Biochemist: Which surface does the binder cover? Our target is a BMC domain-containing protein from Veillonella, possibly just one domain of it, and the design is a 94-residue minibinder.

Target: MDYRIIKAPTAGVSSILQRRIDMSAKLDVKSFEAIGLMQGKLCDMVFAADIAEKASGVTVVDVRGNCPQNLVMIAVFGDTASVETAMKKISEEIEHQKVIFRANPK

Starting binder: SEEDENLSEEELFEKMHELLRKLVKDPDNEEYFKEFVEAIVVYMKKYGEEEANHQLFKVAMKLSKELKDEESYARMLKVLERAMEKAQEIAENQ

The predicted pose of the binder on its target:
Amino acid sequence: MDYRIIKAPTAGVSSILQRRIDMSAKLDVKSFEAIGLMQGKLCDMVFAADIAEKASGVTVVDVRGNCPQNLVMIAVFGDTASVETAMKKISEEIEHQKVIFRANPK
Amino acid sequence: SEEDENLSEEELFEKMHELLRKLVKDPDNEEYFKEFVEAIVVYMKKYGEEEANHQLFKVAMKLSKELKDEESYARMLKVLERAMEKAQEIAENQ
């Protein structure tokens, strides 16, 4: 699963993401050092968000935008080290689950 | 269904949440599955596919906090995958 990390995001990037997050989250995007972004199928993103919620030092939310193919984007916020650790673990766990399914095709 | 079309957005959310919970406990129940897919399709029709995806993400995250074990969680994900595939088929075939 591919992901992107934005380190020290510009005010413009922070503003774009702030507008695409539900106001009920009460999240100040510009207060974070780093932003991890991942997009995928709904089930993969629920799994990814669960891992992020269990990780230390990060906050995860879904991001609205343009997902015309049943895709969901999540954003993971925190300091740089915490975001890097969380995104790597998410990517590894999703790939691990796919390997298990291939080994047991039923 | 016609009854689903009369529900508010909040009522549809709660219906999808309750049906997903029931399906986690009884994943082979074809009646609950049909009702769940129909509610999703109505949501897509009224509010669009993107908003339906976000609402189902929220429904799943809310239910996941109630689940006690990895098997129930795995069942939830499998039901969601099946339901979204079916709802997409219905939307594409109009």

Structural biologist: Binder helices 4 and 5 cover a target helix bearing hydrophobic L42, V46 and F47 and charged D50 and E53, along with neighbouring strands and loops. All structures and binding outcomes here are computed predictions, not experimental measurements.

Biochemist: Take N to G at position 6 of the binder.

Structural biologist: N6, in helix 1, has no lasting contact with the target, and the mutation leaves predicted binding about the same. Glycine makes no contact either, so the starting design remains the parent, the sequence each mutant is built on and compared with.

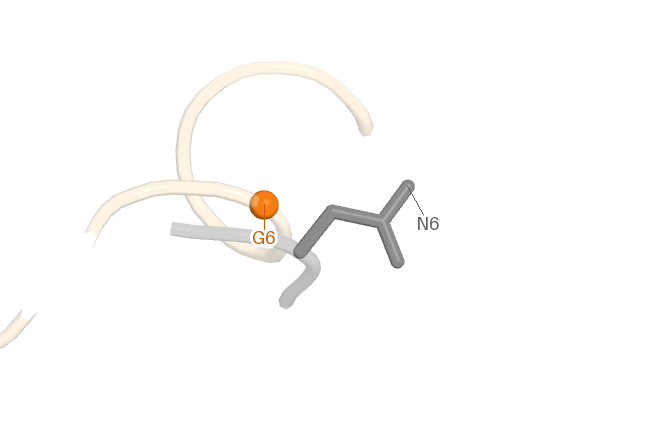
N to G at position 6, with no target residue near enough to draw; close-ups show the old side chain in gray, the new in orange and target residues in blue. Each close-up shows one of several predicted models, with close polar atoms joined by dashes; only those that persist from model to model count as bonds in the text.

Biochemist: What about Y to W at position 73?

Structural biologist: Y73, in helix 5, rests against the target's F47 and D50. The complex is predicted to be about as stable with tryptophan. The larger ring meets the same partners, so extra bulk seems to add little.

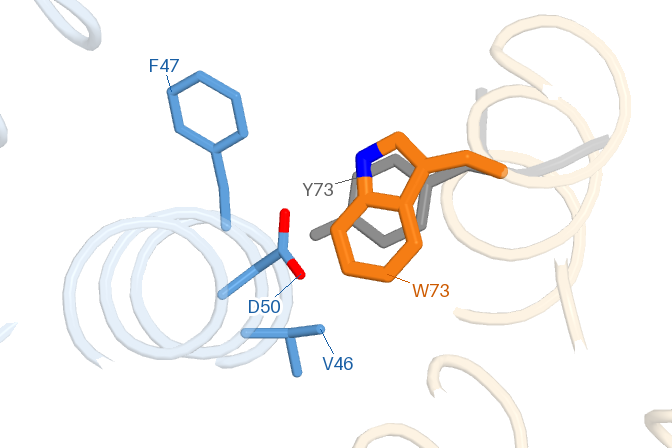
Y to W at position 73, with target V46, F47 and D50.

Biochemist: And a charge reversal, E to K at position 50?

Structural biologist: E50, in helix 4, lies against target G65 and hydrogen-bonds to its backbone. Predicted binding hardly changes. Lysine hydrogen-bonds to target N66 instead, and binder Y73 gains a bond to the backbone of target V46, while binder K65 loses its salt bridge to target E53. These exchanges may roughly cancel.

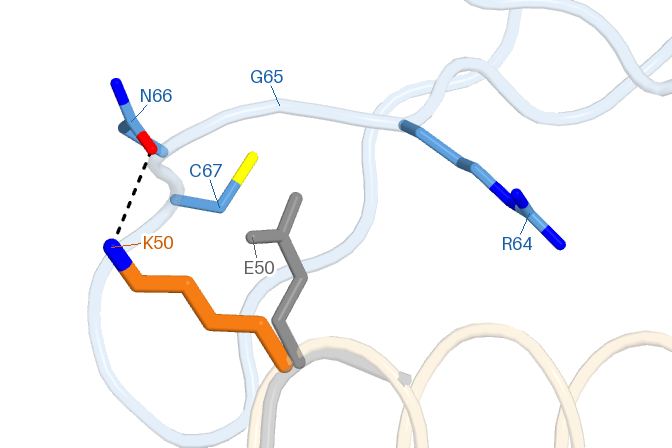
E to K at position 50, beside target G65 and N66.

Biochemist: What does K to D at position 65 do?

Structural biologist: K65, in helix 4, forms that salt bridge with target E53. Its replacement is predicted to be roughly neutral. Aspartate puts like charges close together, while binder A74 picks up contact with target F101. The bridge probably contributes little.

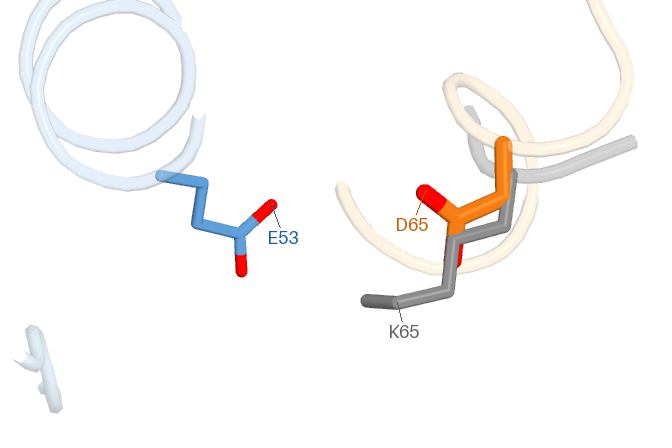
K to D at position 65, with target E53.

Biochemist: How about N to W at position 53?

Structural biologist: N53, in helix 4, leans on the target's loop residue N70. The mutant is predicted to bind much like the parent. Tryptophan keeps that contact and binder M84 joins it, but binder F57 loses target L42 and the K65 bridge goes, suggesting rearrangement without net gain.

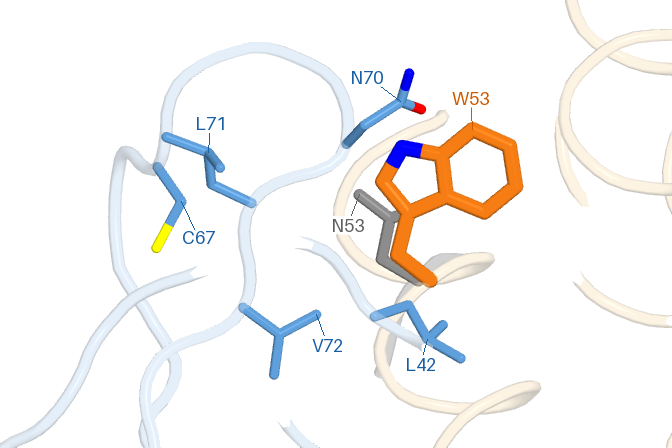
N to W at position 53, near target L42, N70 and V72.

Biochemist: Now F to A at position 57.

Structural biologist: F57, in helix 4, sits among target L42, M45, V46, A49, D62 and I74. The mutation is predicted to destabilize the complex severely. No reliable binding arrangement emerges, so I cannot describe new contacts. A methyl group presumably cannot fill this largely hydrophobic pocket as the ring does.

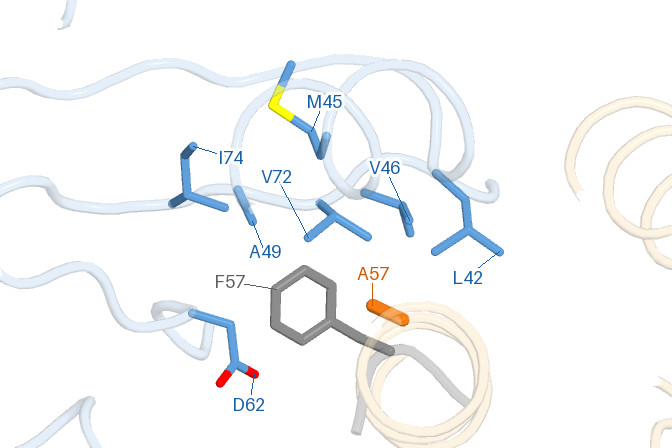
F to A at position 57, amid target L42, M45, V46, A49, D62 and I74.

Biochemist: What happens with Y to F at position 73?

Structural biologist: Tyrosine here touches target F47 and D50. Removing its hydroxyl is predicted to strengthen binding greatly. Phenylalanine keeps those partners and adds target V46, while binder L77 reaches target F47, although the K65 bridge is lost. A wholly nonpolar ring probably settles into this patch better than tyrosine or tryptophan, which both carry a polar group. This mutant becomes the parent.

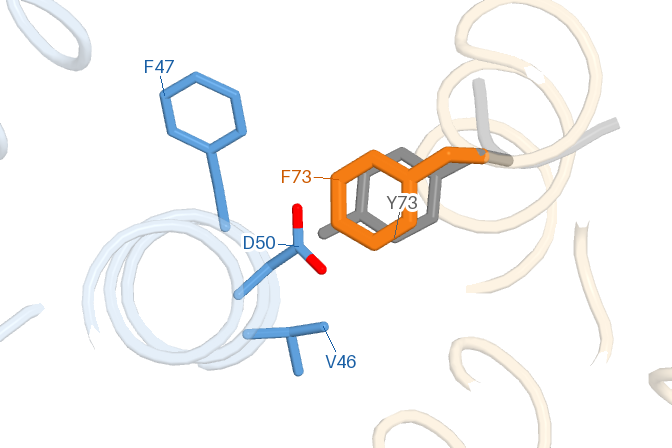
Y to F at position 73, with target V46, F47 and D50.

Biochemist: On that parent, what about K to R at position 78?

Structural biologist: K78, in helix 5, has no consistent target partner. The predicted stability of the complex stays about level. Arginine touches the target's last residue, K106, and hydrogen-bonds to its backbone, and binder L77 meets target C43. A chain end may be too mobile to offer much grip.

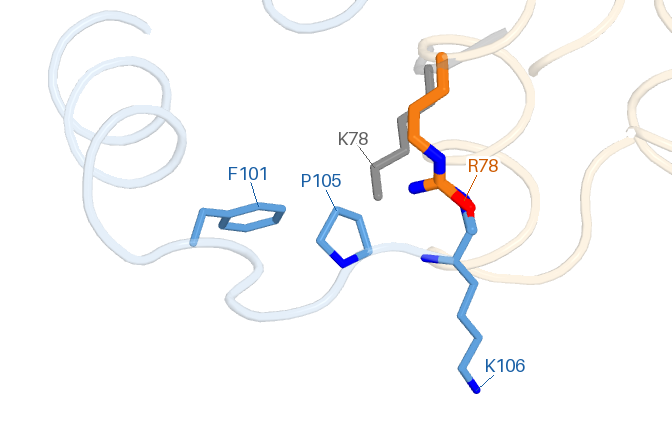
K to R at position 78, near target F101, P105 and K106.

Biochemist: And S to R at position 64?

Structural biologist: Binder S64, in helix 4, only grazes target D50. Arginine is predicted to stabilize the complex. It lies against D50 and forms a salt bridge with it, despite target K54 nearby. Binder E70 now bridges to K54, though it also approaches D50, and binder L77 contacts target C43. A long, positive side chain likely completes a network of alternating charges. The new parent carries both F73 and R64.

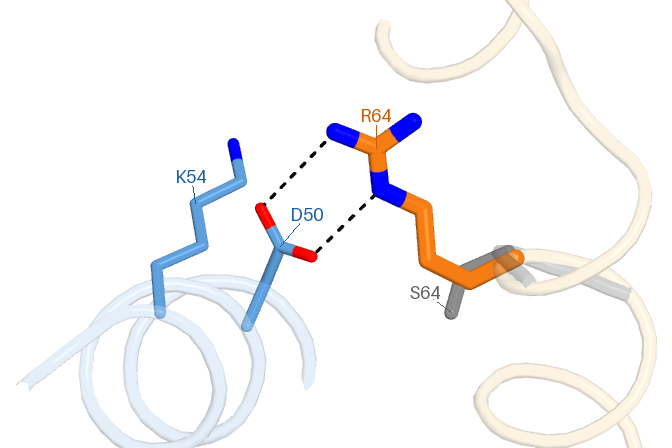
S to R at position 64, with target D50 and K54.

Biochemist: What comes of H to R at position 54?

Structural biologist: H54, in helix 4, hydrogen-bonds to target D62 and rests on the target's own R64. No real change in binding is predicted. Arginine forms salt bridges with target D22 and D62, but brings positive charge close to target R64. Binder F57 also loses target L42, and binder E49 its hydrogen bond to target Q69, so gains and costs may balance.

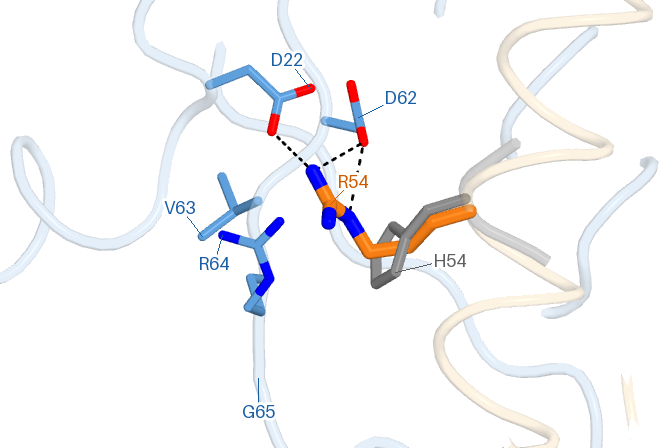
H to R at position 54, near target D22, D62, V63 and R64.

Biochemist: Consider N to H at position 53.

Structural biologist: In this parent, N53 just brushes target L42, N70, L71 and V72. Histidine is predicted to neither strengthen nor weaken binding appreciably. It nestles against N70 and V72, but as with tryptophan, filling this space appears to bring little.

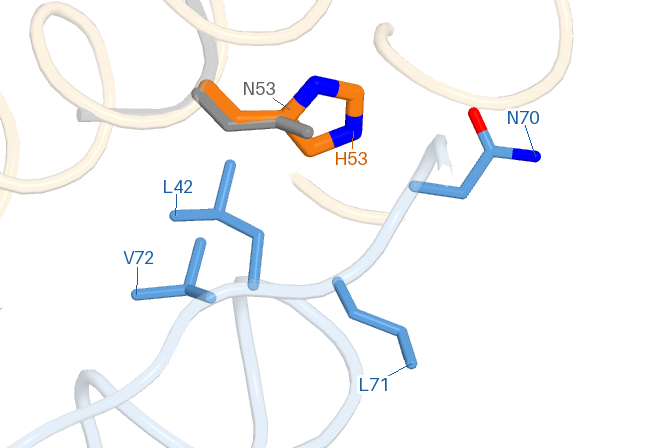
N to H at position 53, with target L42, N70, L71 and V72.

Biochemist: How does E to I at position 49 fare?

Structural biologist: E49, in helix 4, touches target Q69 and hydrogen-bonds to it. The prediction puts this mutant about even with the parent. Isoleucine keeps the contact without the hydrogen bond, which suggests that bond is dispensable.

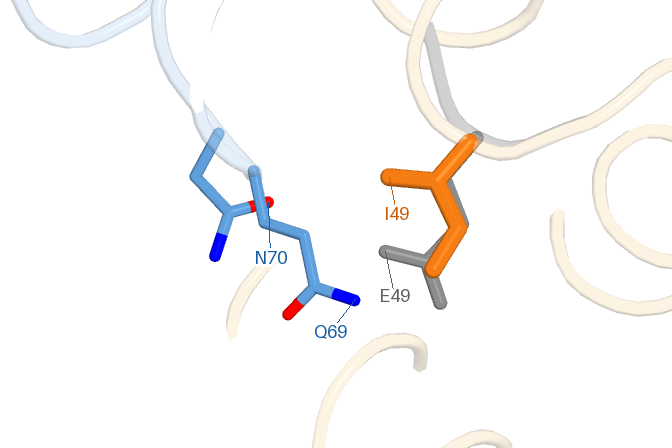
E to I at position 49, with target Q69 and N70.

Biochemist: And E to Q at position 35?

Structural biologist: E35, in helix 3, makes no regular contact with the target. Removing its charge has little predicted effect on binding. Glutamine also stays clear of the target. Binder E49 loses its bond to target Q69, a shift the contacts do not explain.

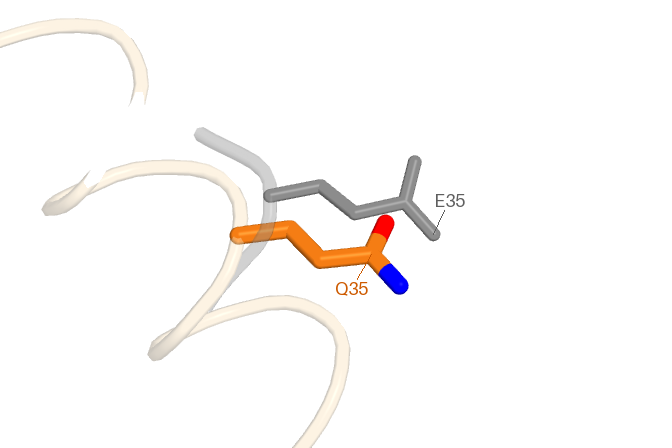
E to Q at position 35, with no target residue near enough to draw.

Biochemist: What about K to R at position 65?

Structural biologist: Binder K65 now only skims target E53. With arginine, the complex is predicted to be similarly stable. The salt bridge returns, yet attraction here seems to matter as little as repulsion does with aspartate, perhaps because water screens the charges.

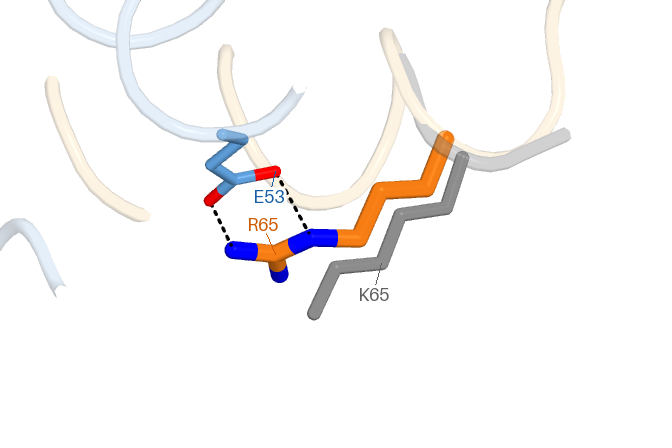
K to R at position 65, with target E53.

Biochemist: Take E to K at position 50 again, now on this parent.

Structural biologist: E50 still touches target G65 and bonds to its backbone. Predicted binding is once more essentially unchanged. This time lysine makes only glancing contact with target G65, N66 and C67, so a hydrogen bond to this loop looks optional.

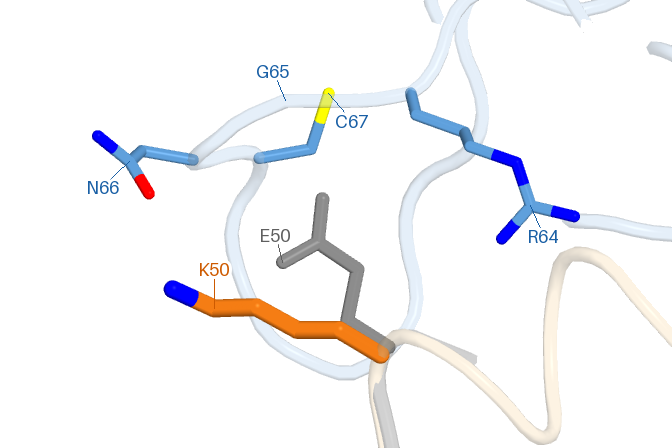
E to K at position 50 in the current parent, near target G65, N66 and C67.

Biochemist: And E to N at position 49?

Structural biologist: Glutamate supplies both contact and a hydrogen bond to target Q69. Shortening it is predicted to leave the complex about as stable. Asparagine has no persistent target partner, so even the contact that isoleucine keeps seems unnecessary.

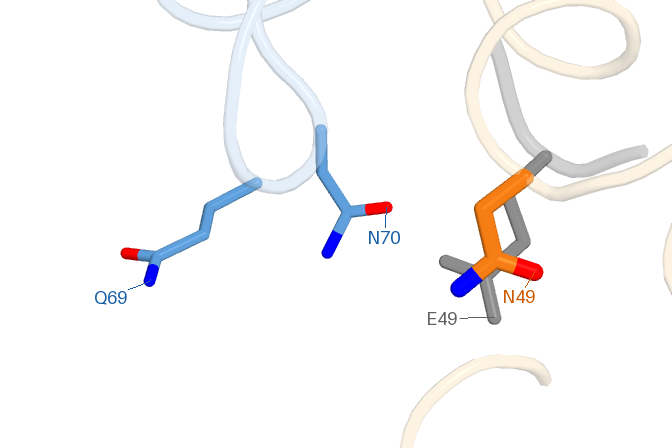
E to N at position 49, with target Q69 and N70.

Biochemist: What does R to F at position 64 do?

Structural biologist: Binder R64 lies along target D50 and pairs with its charge, close to target K54. Phenylalanine is predicted to weaken binding sharply. It still touches D50 but cannot form the salt bridge. Taken with serine, this suggests the site rewards positive charge rather than bulk, and a nonpolar ring may shield D50 from water without offering it a partner.

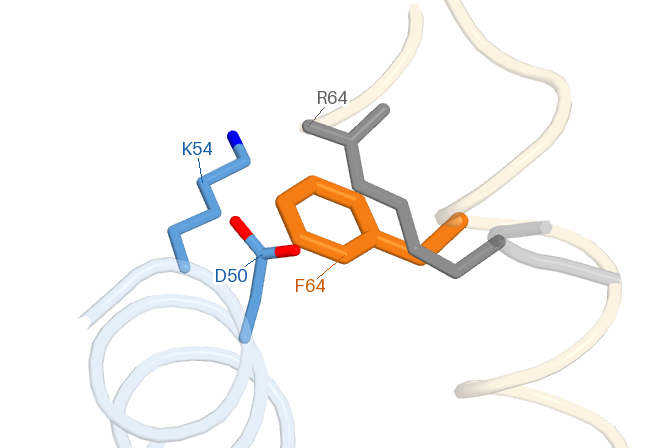
R to F at position 64, with target D50 and K54.

Biochemist: How about F to M at position 73?

Structural biologist: F73 covers target V46, F47 and D50. A large destabilization of the complex is predicted for this mutant. Methionine retains only D50. The charges also rearrange, with binder R64 gaining a bridge to target E53 and binder E70 losing its bridge to target K54. Being nonpolar is apparently not enough, and the ring's flat, rigid shape probably matters too.

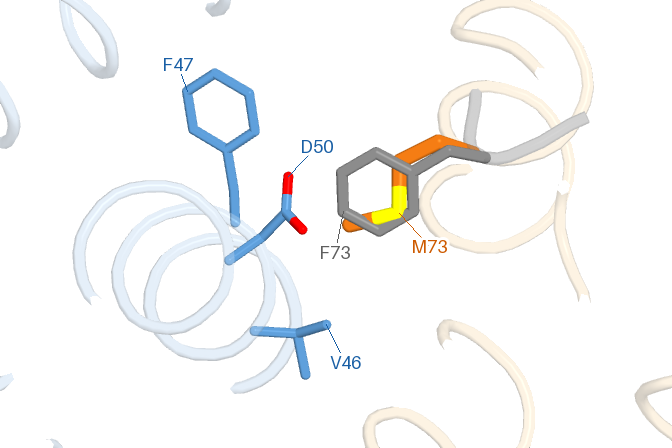
F to M at position 73, with target V46, F47 and D50.

Biochemist: And L to N at position 77?

Structural biologist: L77, in helix 5, fits against target C43, V46 and F47. Asparagine is predicted to weaken binding. It keeps only V46, and its polar amide is likely a poor match for this hydrophobic surface.

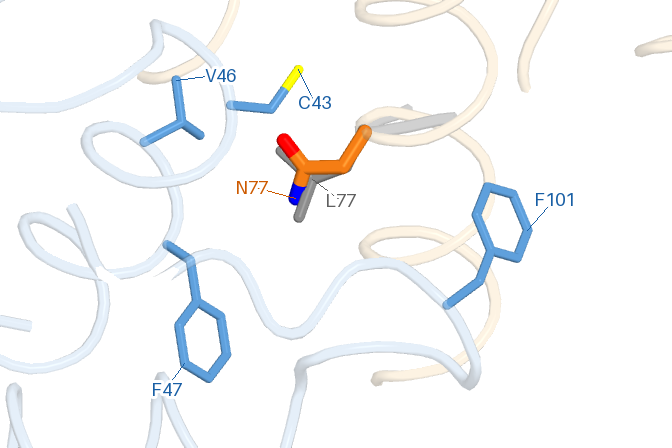
L to N at position 77, near target C43, V46, F47 and F101.

Biochemist: Which design comes out best overall?

Structural biologist: The one with Y to F at position 73 and S to R at position 64. It is predicted to bind far more strongly than the starting design, and its interface is modelled with confidence.

Final binder: SEEDENLSEEELFEKMHELLRKLVKDPDNEEYFKEFVEAIVVYMKKYGEEEANHQLFKVAMKLRKELKDEESFARMLKVLERAMEKAQEIAENQ

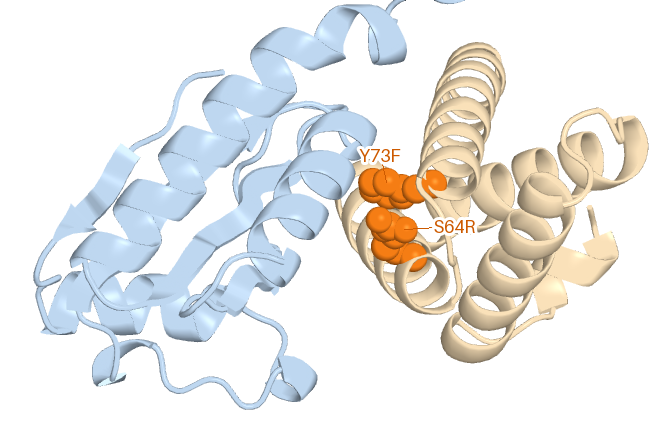
The final complex, with the target in pale blue, the binder in pale orange and side chains that differ from the start as orange spheres.

Biochemist: So what does this target want from a binder?

Structural biologist: The predictions favor a hydrophobic centre with matched charges beside it. That means phenylalanine at binder position 57 for the pocket around target M45, V46 and I74, phenylalanine at 73 over target V46 and F47, and leucine at 77 against target C43, V46 and F47. Binder A60, M61, L80 and M84 extend that surface, though their importance is untested. At binder position 64, the predictions favor arginine paired with target D50.

Avoid shrinking binder position 57 to alanine, putting methionine or a ring with a polar group at 73, making 77 polar, or placing a nonpolar ring at 64. Binder positions 49, 50, 53, 54, 65 and 78 tolerate the mutations tried, but extra hydrogen bonds or salt bridges there bring no clear predicted gain.